Engineer: The site on the outer-membrane lipoprotein LolB from Methylocucumis oryzae mixes small and polar strand residues with long basic side chains, beside a loop bearing proline and tryptophan. How should a helical minibinder cover that uneven chemistry?

Target: MATPQTTGYSRQELISHYDLQRWMFAGRIAVTSSKDSWTANIAWQHVAEQEHLKLSGPWGQSATTIDLNQHEVVINRGTEGQKSSVEPEIFIQQQLGIAVPLLALRYWVLGLPEPGQNYQDVVSGFYQNGWLVEYPLMQVGEYLLPKKVIITHPKVKLKLVIDQWNFNES

Starting binder: NVKEEILQAFEDIMKENEEYMKKLNPEDFIDLEKLIYGLINTESEKEYEKYQKKMLKRFEDDPELKDILIDYFLAFLEVKAQQ

Folding the sequences together gives this model.
């Protein structure tokens, strides 16, 4: 099969990214729902099963951090972190209004469906578990990876613009 | 300057959504322009957040316009990140 010489979305070129144990990016995120909408600068560090996210405003102030490991989520808004007494994804929804499941999102940002669950291809993305995930723009650095991601559910829309991907620890 | 770059980015968004903007009643369009001008002139995160909330509340019953408002907010962040 011949493919054009473009930076378009191609799942087959991204499948090896399931093996990435360490990645990070910086960019901007917007979340829109019927009850709340917000935008922020976002930095996301992923190492094995651990996630560290930082959300901040246009002047780089008032940062919120989210630390997730296999069993615990901690959200810090400038004083003491708050630990979850409920499932991590429920806690994140309660604290930040983010309805998108964080554990699936760590695959969706790489251009990949969450493993172990069904999905259906669409032109530039896929449909999984009631979510439409679309990749209108890709970028090429060390790897082919998303530049823009649009994630849509009847009650929530997420737009992610990724400025820079990094894969080295320092 | 940063305000001029934000204004240019906002004008681009307006042009990209020209068909929808033509359908706005005059009161909504005037209010949008006033709020956009206020947003461009914010000088702190607290002031920015207040304008954001004001814009989202004013147009809360218009999902398509809310999506366009999000584009304004993302453009603001993009220009600020370049400073």
């Amino acid at each position: 099969m011949a493919t054009p010489q473009t930076t378009g979305y191609s799942r087959q070129e991204l499948i090896s990214h399931y093996d990435l144990q360490r990645w990070m990016f910086a960019g901007r995120i917007a979340v829109t729902s019927s009850k709340d909408s917000w935008t922020a600068n976002i930095a996301w560090q992923h190492v094995a099963e651990q996630e560290h996210l930082k959300l901040s405003g246009p002047w780089g102030q008032s940062a919120t951090t989210i630390d997730l490991n296999q069993h615990e989520v901690v959200i810090n808004r400038g004083t003491e972190g708050q630990k979850s007494s409920v499932e991590p994804e429920i806690f994140i929804q309660q604290q930040l209004g983010i309805a998108v499941p964080l554990l699936a999102l760590r695959y969706w940002v790489l251009g990949l469906p969450e493993p172990g669950q069904n999905y259906q291809d669409v032109v530039s993305g896929f449909y999984q578990n009631g979510w439409l995930v679309e990749y209108p723009l890709m970028q090429v650095g060390e790897y082919l990876l998303p530049k823009k991601v649009i994630i849509t559910h009847p009650k929530v829309k997420l737009k992610l613009v990724i400025d820079q991907w990094n894969f080295n620890e320092s | 300057n940063v305000k001029e770059e934000i204004l240019q980015a906002f004008e681009d968004i307006m042009k990209e959504n020209e068909e929808y903007m033509k359908k706005l009643n005059p009161e909504d369009f005037i209010d949008l322009e006033k709020l956009i001008y206020g947003l461009i002139n914010t000088e702190s995160e607290k002031e920015y957040e207040k304008y954001q909330k004001k814009m989202l509340k004013r147009f809360e019953d218009d999902p398509e316009l809310k999506d366009i408002l999000i584009d304004y907010f993302l453009a603001f962040l993009e220009v600020k990140a370049q400073q």

Analyst: Every structure here is modelled, and every effect on binding is a computational judgment of the predicted interface, not a measurement. The binder's helices 3 and 4 face the target's strands and its G57 to S62 loop.

Engineer: Each replacement is in the binder. What about E43I with F73A?

Analyst: That mutant comes out far behind the start in the prediction. Loop position 43 only grazes target W59 either way. On helix 4, F73 rests against target T39, which alanine hardly reaches. Losing that cover is the likelier cause, though neither replacement is isolated.

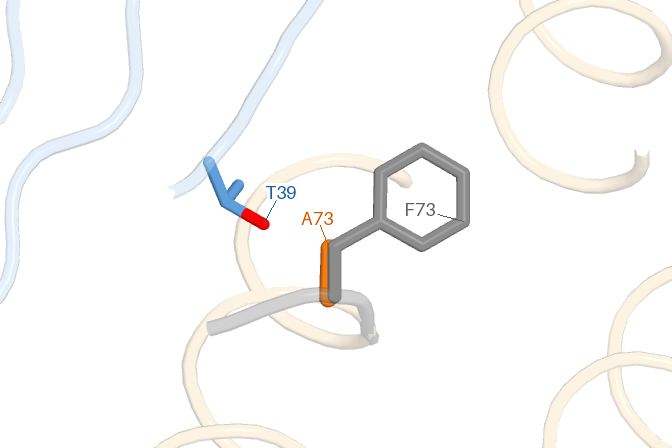
F73A beside target T39, with the old side chain gray, the new one orange and target residues blue. Dashes in these pictures mark polar contacts in a single prediction; the description keeps to bonds found in a majority of the models.

Engineer: And Y48E, on helix 3?

Analyst: It is expected to hurt badly. Tyrosine lies against target P58 and W59, whereas glutamate keeps only P58, and binder E45 loses part of its hold on that loop. A carboxylate is probably a poor substitute for a ring on this nonpolar surface.

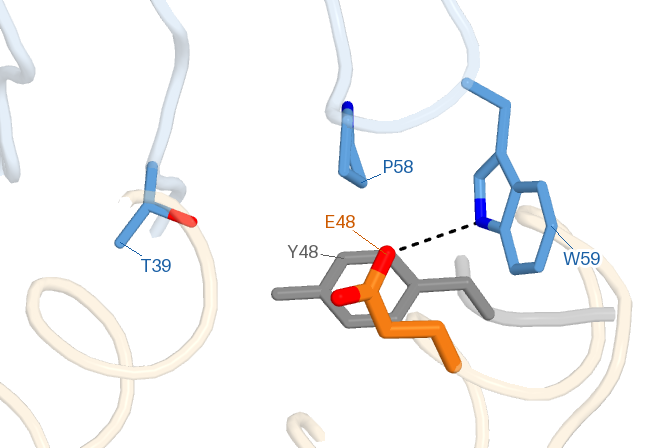
Y48E with target T39, P58 and W59.

Engineer: What do L69I and K80I do on helix 4?

Analyst: They come out ahead in the prediction, making this mutant the running best. Position 69 has no lasting target contact before or after. I80 meets target P58 and W59 as lysine does, but without a charge, which may suit those rings better. Binder Y48 also trades its W59 contact for a hydrogen bond to target T39. The credit belongs to the pair.

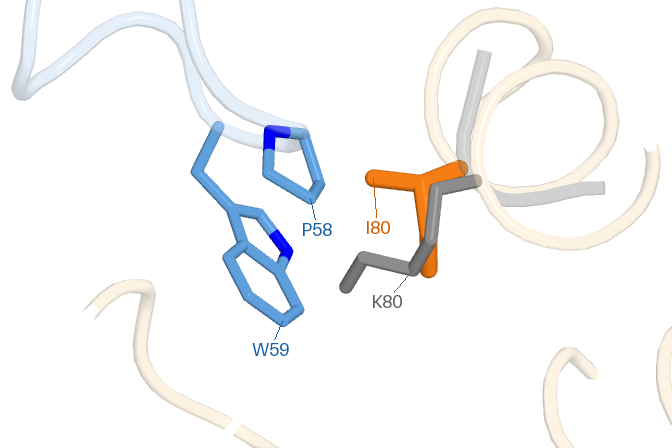
K80I with target P58 and W59.

Engineer: Building on that, I70E with L77A?

Analyst: The prediction puts it far behind. E70 keeps isoleucine's contact with target A30, adding a hydrogen bond to T32 and a salt bridge to K159. But shortening L77 gives up target T39 and A40, leaving R28 and P58. The new polar bonds apparently cannot repay the lost nonpolar bulk at one or both positions.

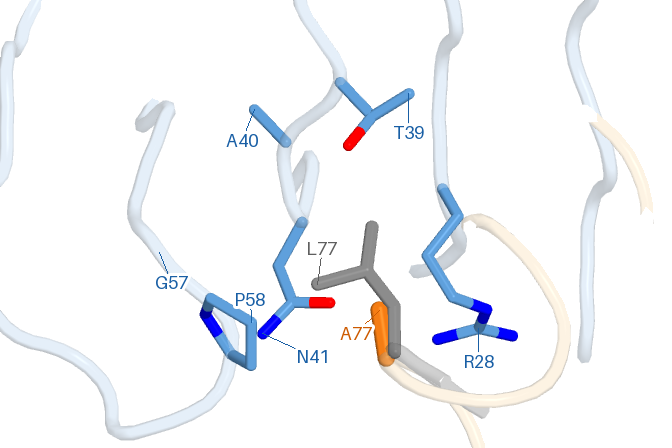
L77A with target R28, T39, A40, N41, G57 and P58.

Engineer: How about Q52E with L74F?

Analyst: These are expected to help, and both join the running best. On helix 3, E52 preserves glutamine's contact with target W38 and hydrogen bonds to T39. On helix 4, L74 touches target R28, A30 and K159, while phenylalanine also reaches I29, T39 and V161. That wider coverage plausibly contributes, although binder D67 and E78 lose salt bridges and the replacements come together.

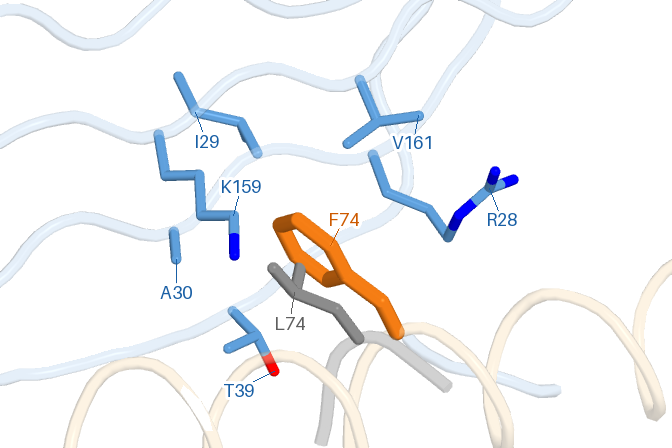
L74F with target R28, I29, A30, T39, K159 and V161.

Engineer: And L56F alone, on helix 3?

Analyst: It comes out ahead in the prediction and is carried into the running best. Leucine touches only target S37, while phenylalanine spreads to T32 and T39. The ring probably covers these short side chains well, since threonine offers a methyl group as well as a hydroxyl.

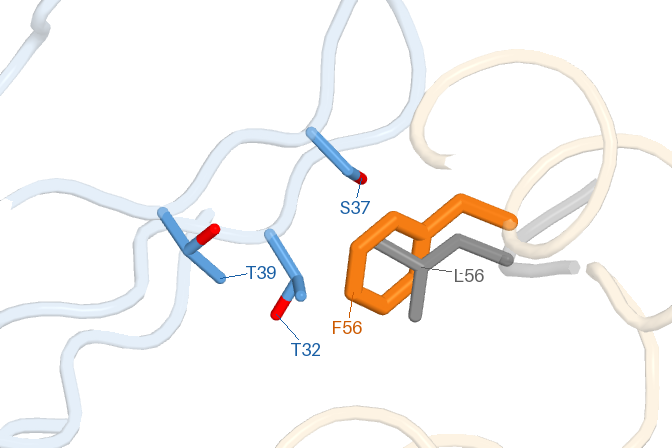
L56F with target T32, S37 and T39.

Engineer: What happens with F74H?

Analyst: That is expected to hurt. Histidine gains a hydrogen bond to the backbone of target I29 but lets go of A30, K159 and V161. The smaller, more polar ring seems to leave too much uncovered.

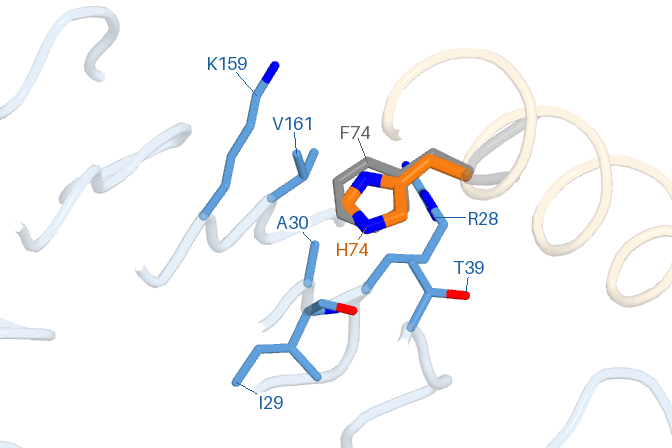
F74H with target R28, I29, A30, T39, K159 and V161.

Engineer: F76L with E78W, both on helix 4?

Analyst: This mutant falls behind in the prediction. F76 leans on target P58 and W59, while leucine makes no consistent contact. W78 keeps glutamate's contact with target R28 and adds D163. I suspect the loss at the loop, but this pair alone cannot settle it.

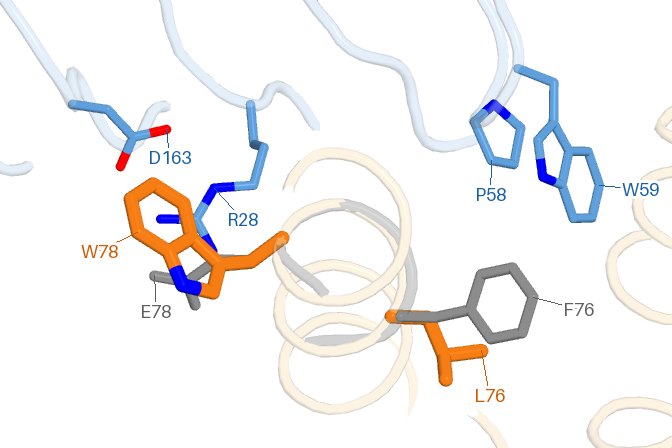
E78W and F76L with target R28, P58, W59 and D163.

Engineer: What about D71Y with F74W?

Analyst: Together they are expected to hurt a great deal. Tryptophan retains phenylalanine's partners and hydrogen bonds to the backbone of target I29. Tyrosine gives up D71's salt bridge to target K159 and merely brushes K148. Binder F56 and E45 also shed contacts, so either the lost charge or an oversized ring could be responsible.

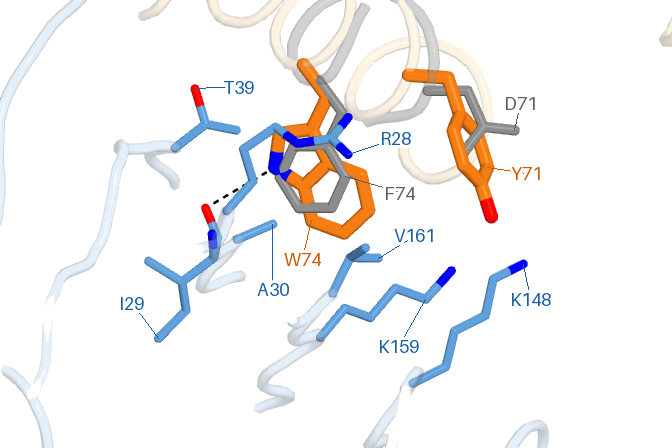
F74W and D71Y with target R28, I29, A30, T39, K148, K159 and V161.

Engineer: And K53R with F74N?

Analyst: The mutant lands far behind in the prediction. Its placement on the target is too uncertain to describe new contacts. K53, on helix 3, has no regular target partner in the running best, so losing the broad F74 ring is the more natural suspect.

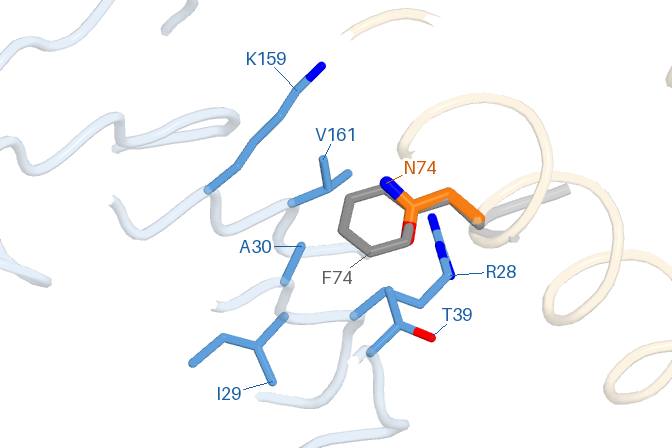
F74N laid onto the earlier design's pose, with target R28, I29, A30, T39, K159 and V161.

Engineer: What does Y48F with E78W give?

Analyst: It comes out about level in the prediction, so the running best stays. F48 keeps target P58 but loses the hydrogen bond to T39, suggesting the ring matters more than the hydroxyl. W78 again touches target R28 and D163. Its apparent tolerance here points toward F76L as the earlier problem.

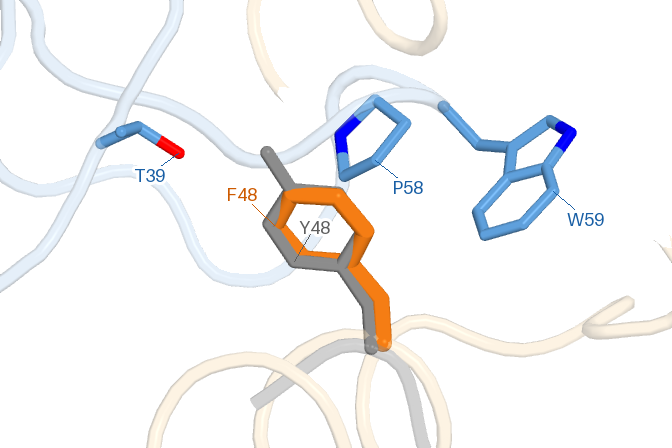
Y48F with target T39, P58 and W59.

Engineer: D67E, on helix 4?

Analyst: It is expected to make little difference. Aspartate pairs with target K157, and the longer glutamate reaches K159 too. Salt bridges to flexible lysines may gain little over contact with water.

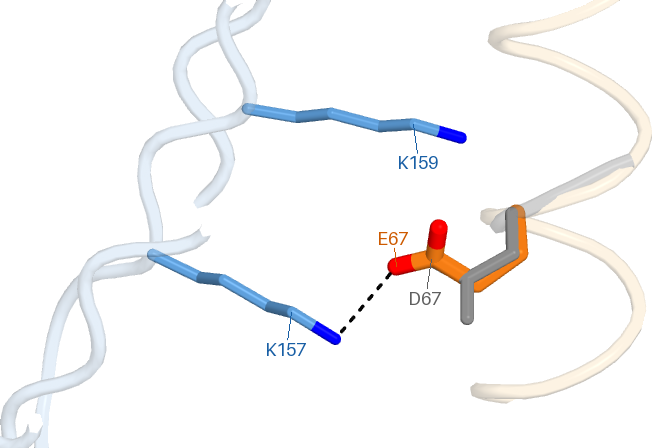
D67E with target K157 and K159.

Engineer: How does S44T with F74H fare?

Analyst: It comes out behind in the prediction, much like F74H alone. Histidine again exchanges target A30, K159 and V161 for a backbone bond to I29. Loop position 44 skims target W59 as serine or threonine, and the replacement there has no evident effect.

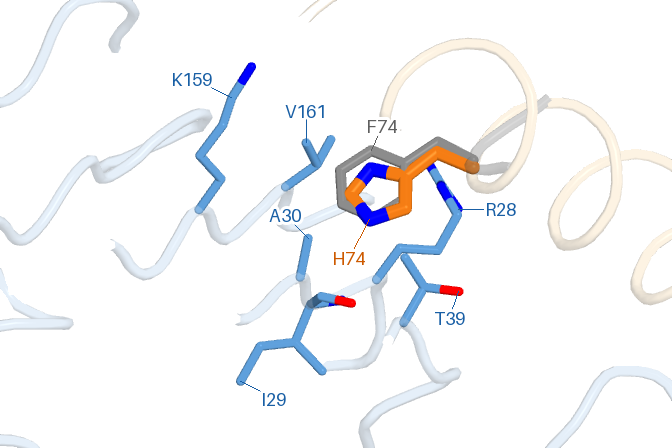
F74H with target R28, I29, A30, T39, K159 and V161.

Engineer: And E43W with F74Q?

Analyst: They are expected to hurt severely. W43 hardly meets target W59, just like glutamate. Q74 retains only target R28 among phenylalanine's partners, and binder F56 slips off target T32 and T39. This fits a need for nonpolar bulk at 74, though W43 may contribute.

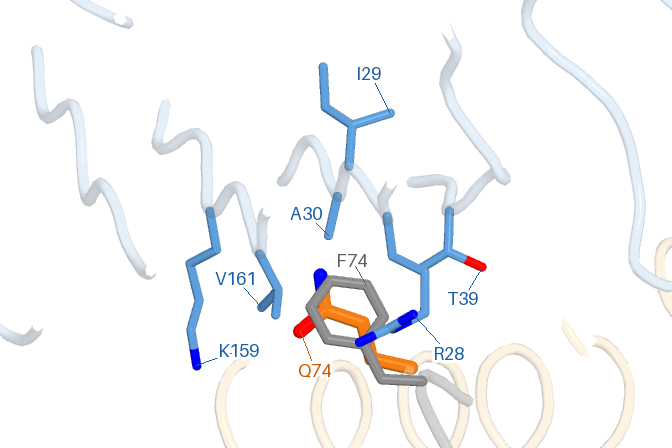
F74Q with target R28, I29, A30, T39, K159 and V161.

Engineer: What about S44A by itself?

Analyst: The prediction leaves it far behind. Its own contacts do not explain that, since both residues only graze target W59. However, neighbouring binder E45 loses target G57, P58 and its bond to the W59 backbone. Perhaps a hydroxyl at 44, which threonine also has, steadies the start of helix 3.

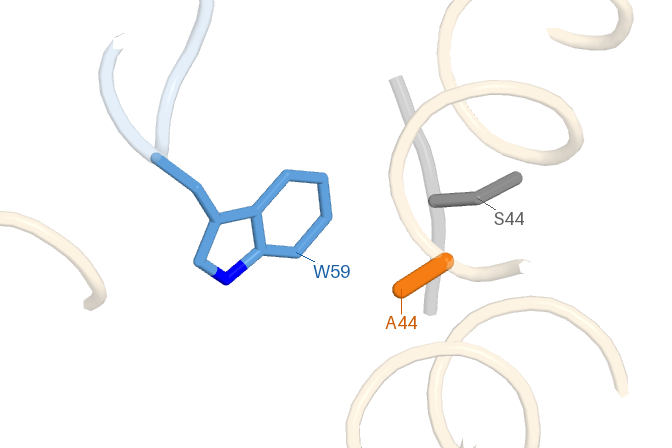
S44A beside target W59.

Engineer: And D67V?

Analyst: That is about even in the prediction and is not kept. Valine forfeits the salt bridge and scarcely reaches target K157. With glutamate also level, the charge here looks dispensable.

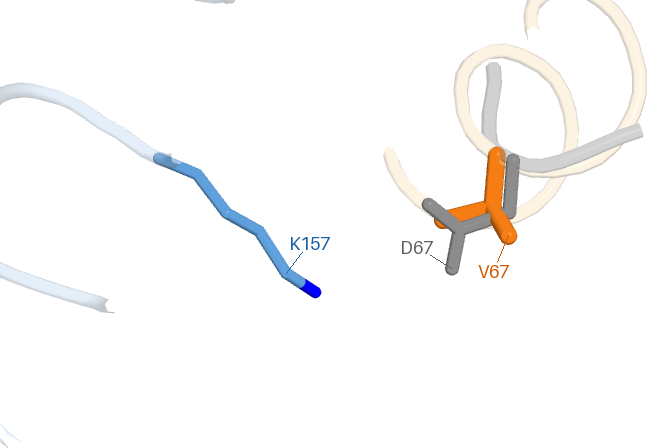
D67V beside target K157.

Engineer: E45L with E52D, both on helix 3?

Analyst: This mutant is expected to hurt greatly. E45 nestles into the target loop, hydrogen bonding to S62 and the backbone of W59, G60 and Q61. Leucine cannot make those bonds and only touches Q61. D52 keeps glutamate's contacts with target W38 and T39, so E45L is the likelier cause, though binder F74 also loses T39.

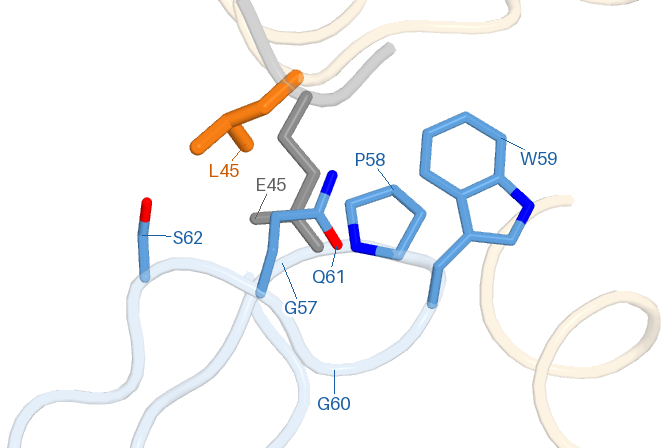
E45L with target G57, P58, W59, G60, Q61 and S62.

Engineer: Which design is best overall?

Analyst: The one carrying Q52E, L56F, L69I, L74F and K80I. It comes out far ahead of the start in the prediction, with a confidently modelled interface.

Final binder: NVKEEILQAFEDIMKENEEYMKKLNPEDFIDLEKLIYGLINTESEKEYEKYEKKMFKRFEDDPELKDIIIDYFFAFLEVIAQQ

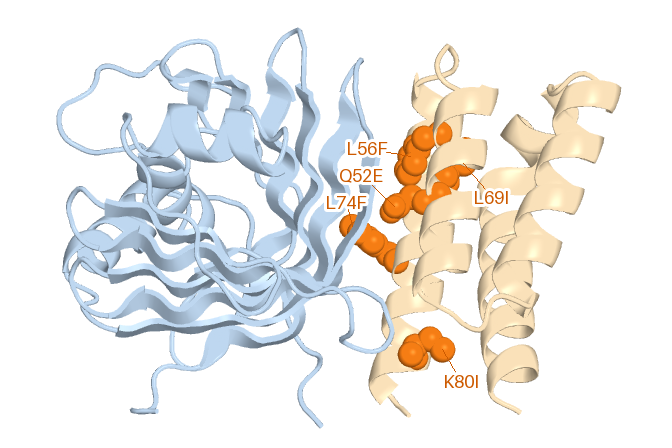
The final complex, with the target pale blue, the binder pale orange and side chains that differ from the start as orange spheres.

Engineer: So what does this target want from a binder?

Analyst: Over the target's strands, the predictions favor broad nonpolar cover: phenylalanine at binder positions 56 and 74, alongside I70, F73 and L77, with E52 hydrogen bonding to target T39. At the target's loop, they favor rings at binder 48 and 76 and isoleucine at 80 against P58 and W59. They also favor binder E45 for bonding to that loop's backbone, with a hydroxyl kept at 44. Binder D71 is worth retaining opposite target K159, while 67 and probably 78 are more permissive.

Only L56F is isolated as a gain, and support for several other positions comes from paired replacements. The predictions argue against shrinking the large nonpolar side chains, putting polar residues at 74 or an acid at 48, and trading nonpolar cover for extra salt bridges.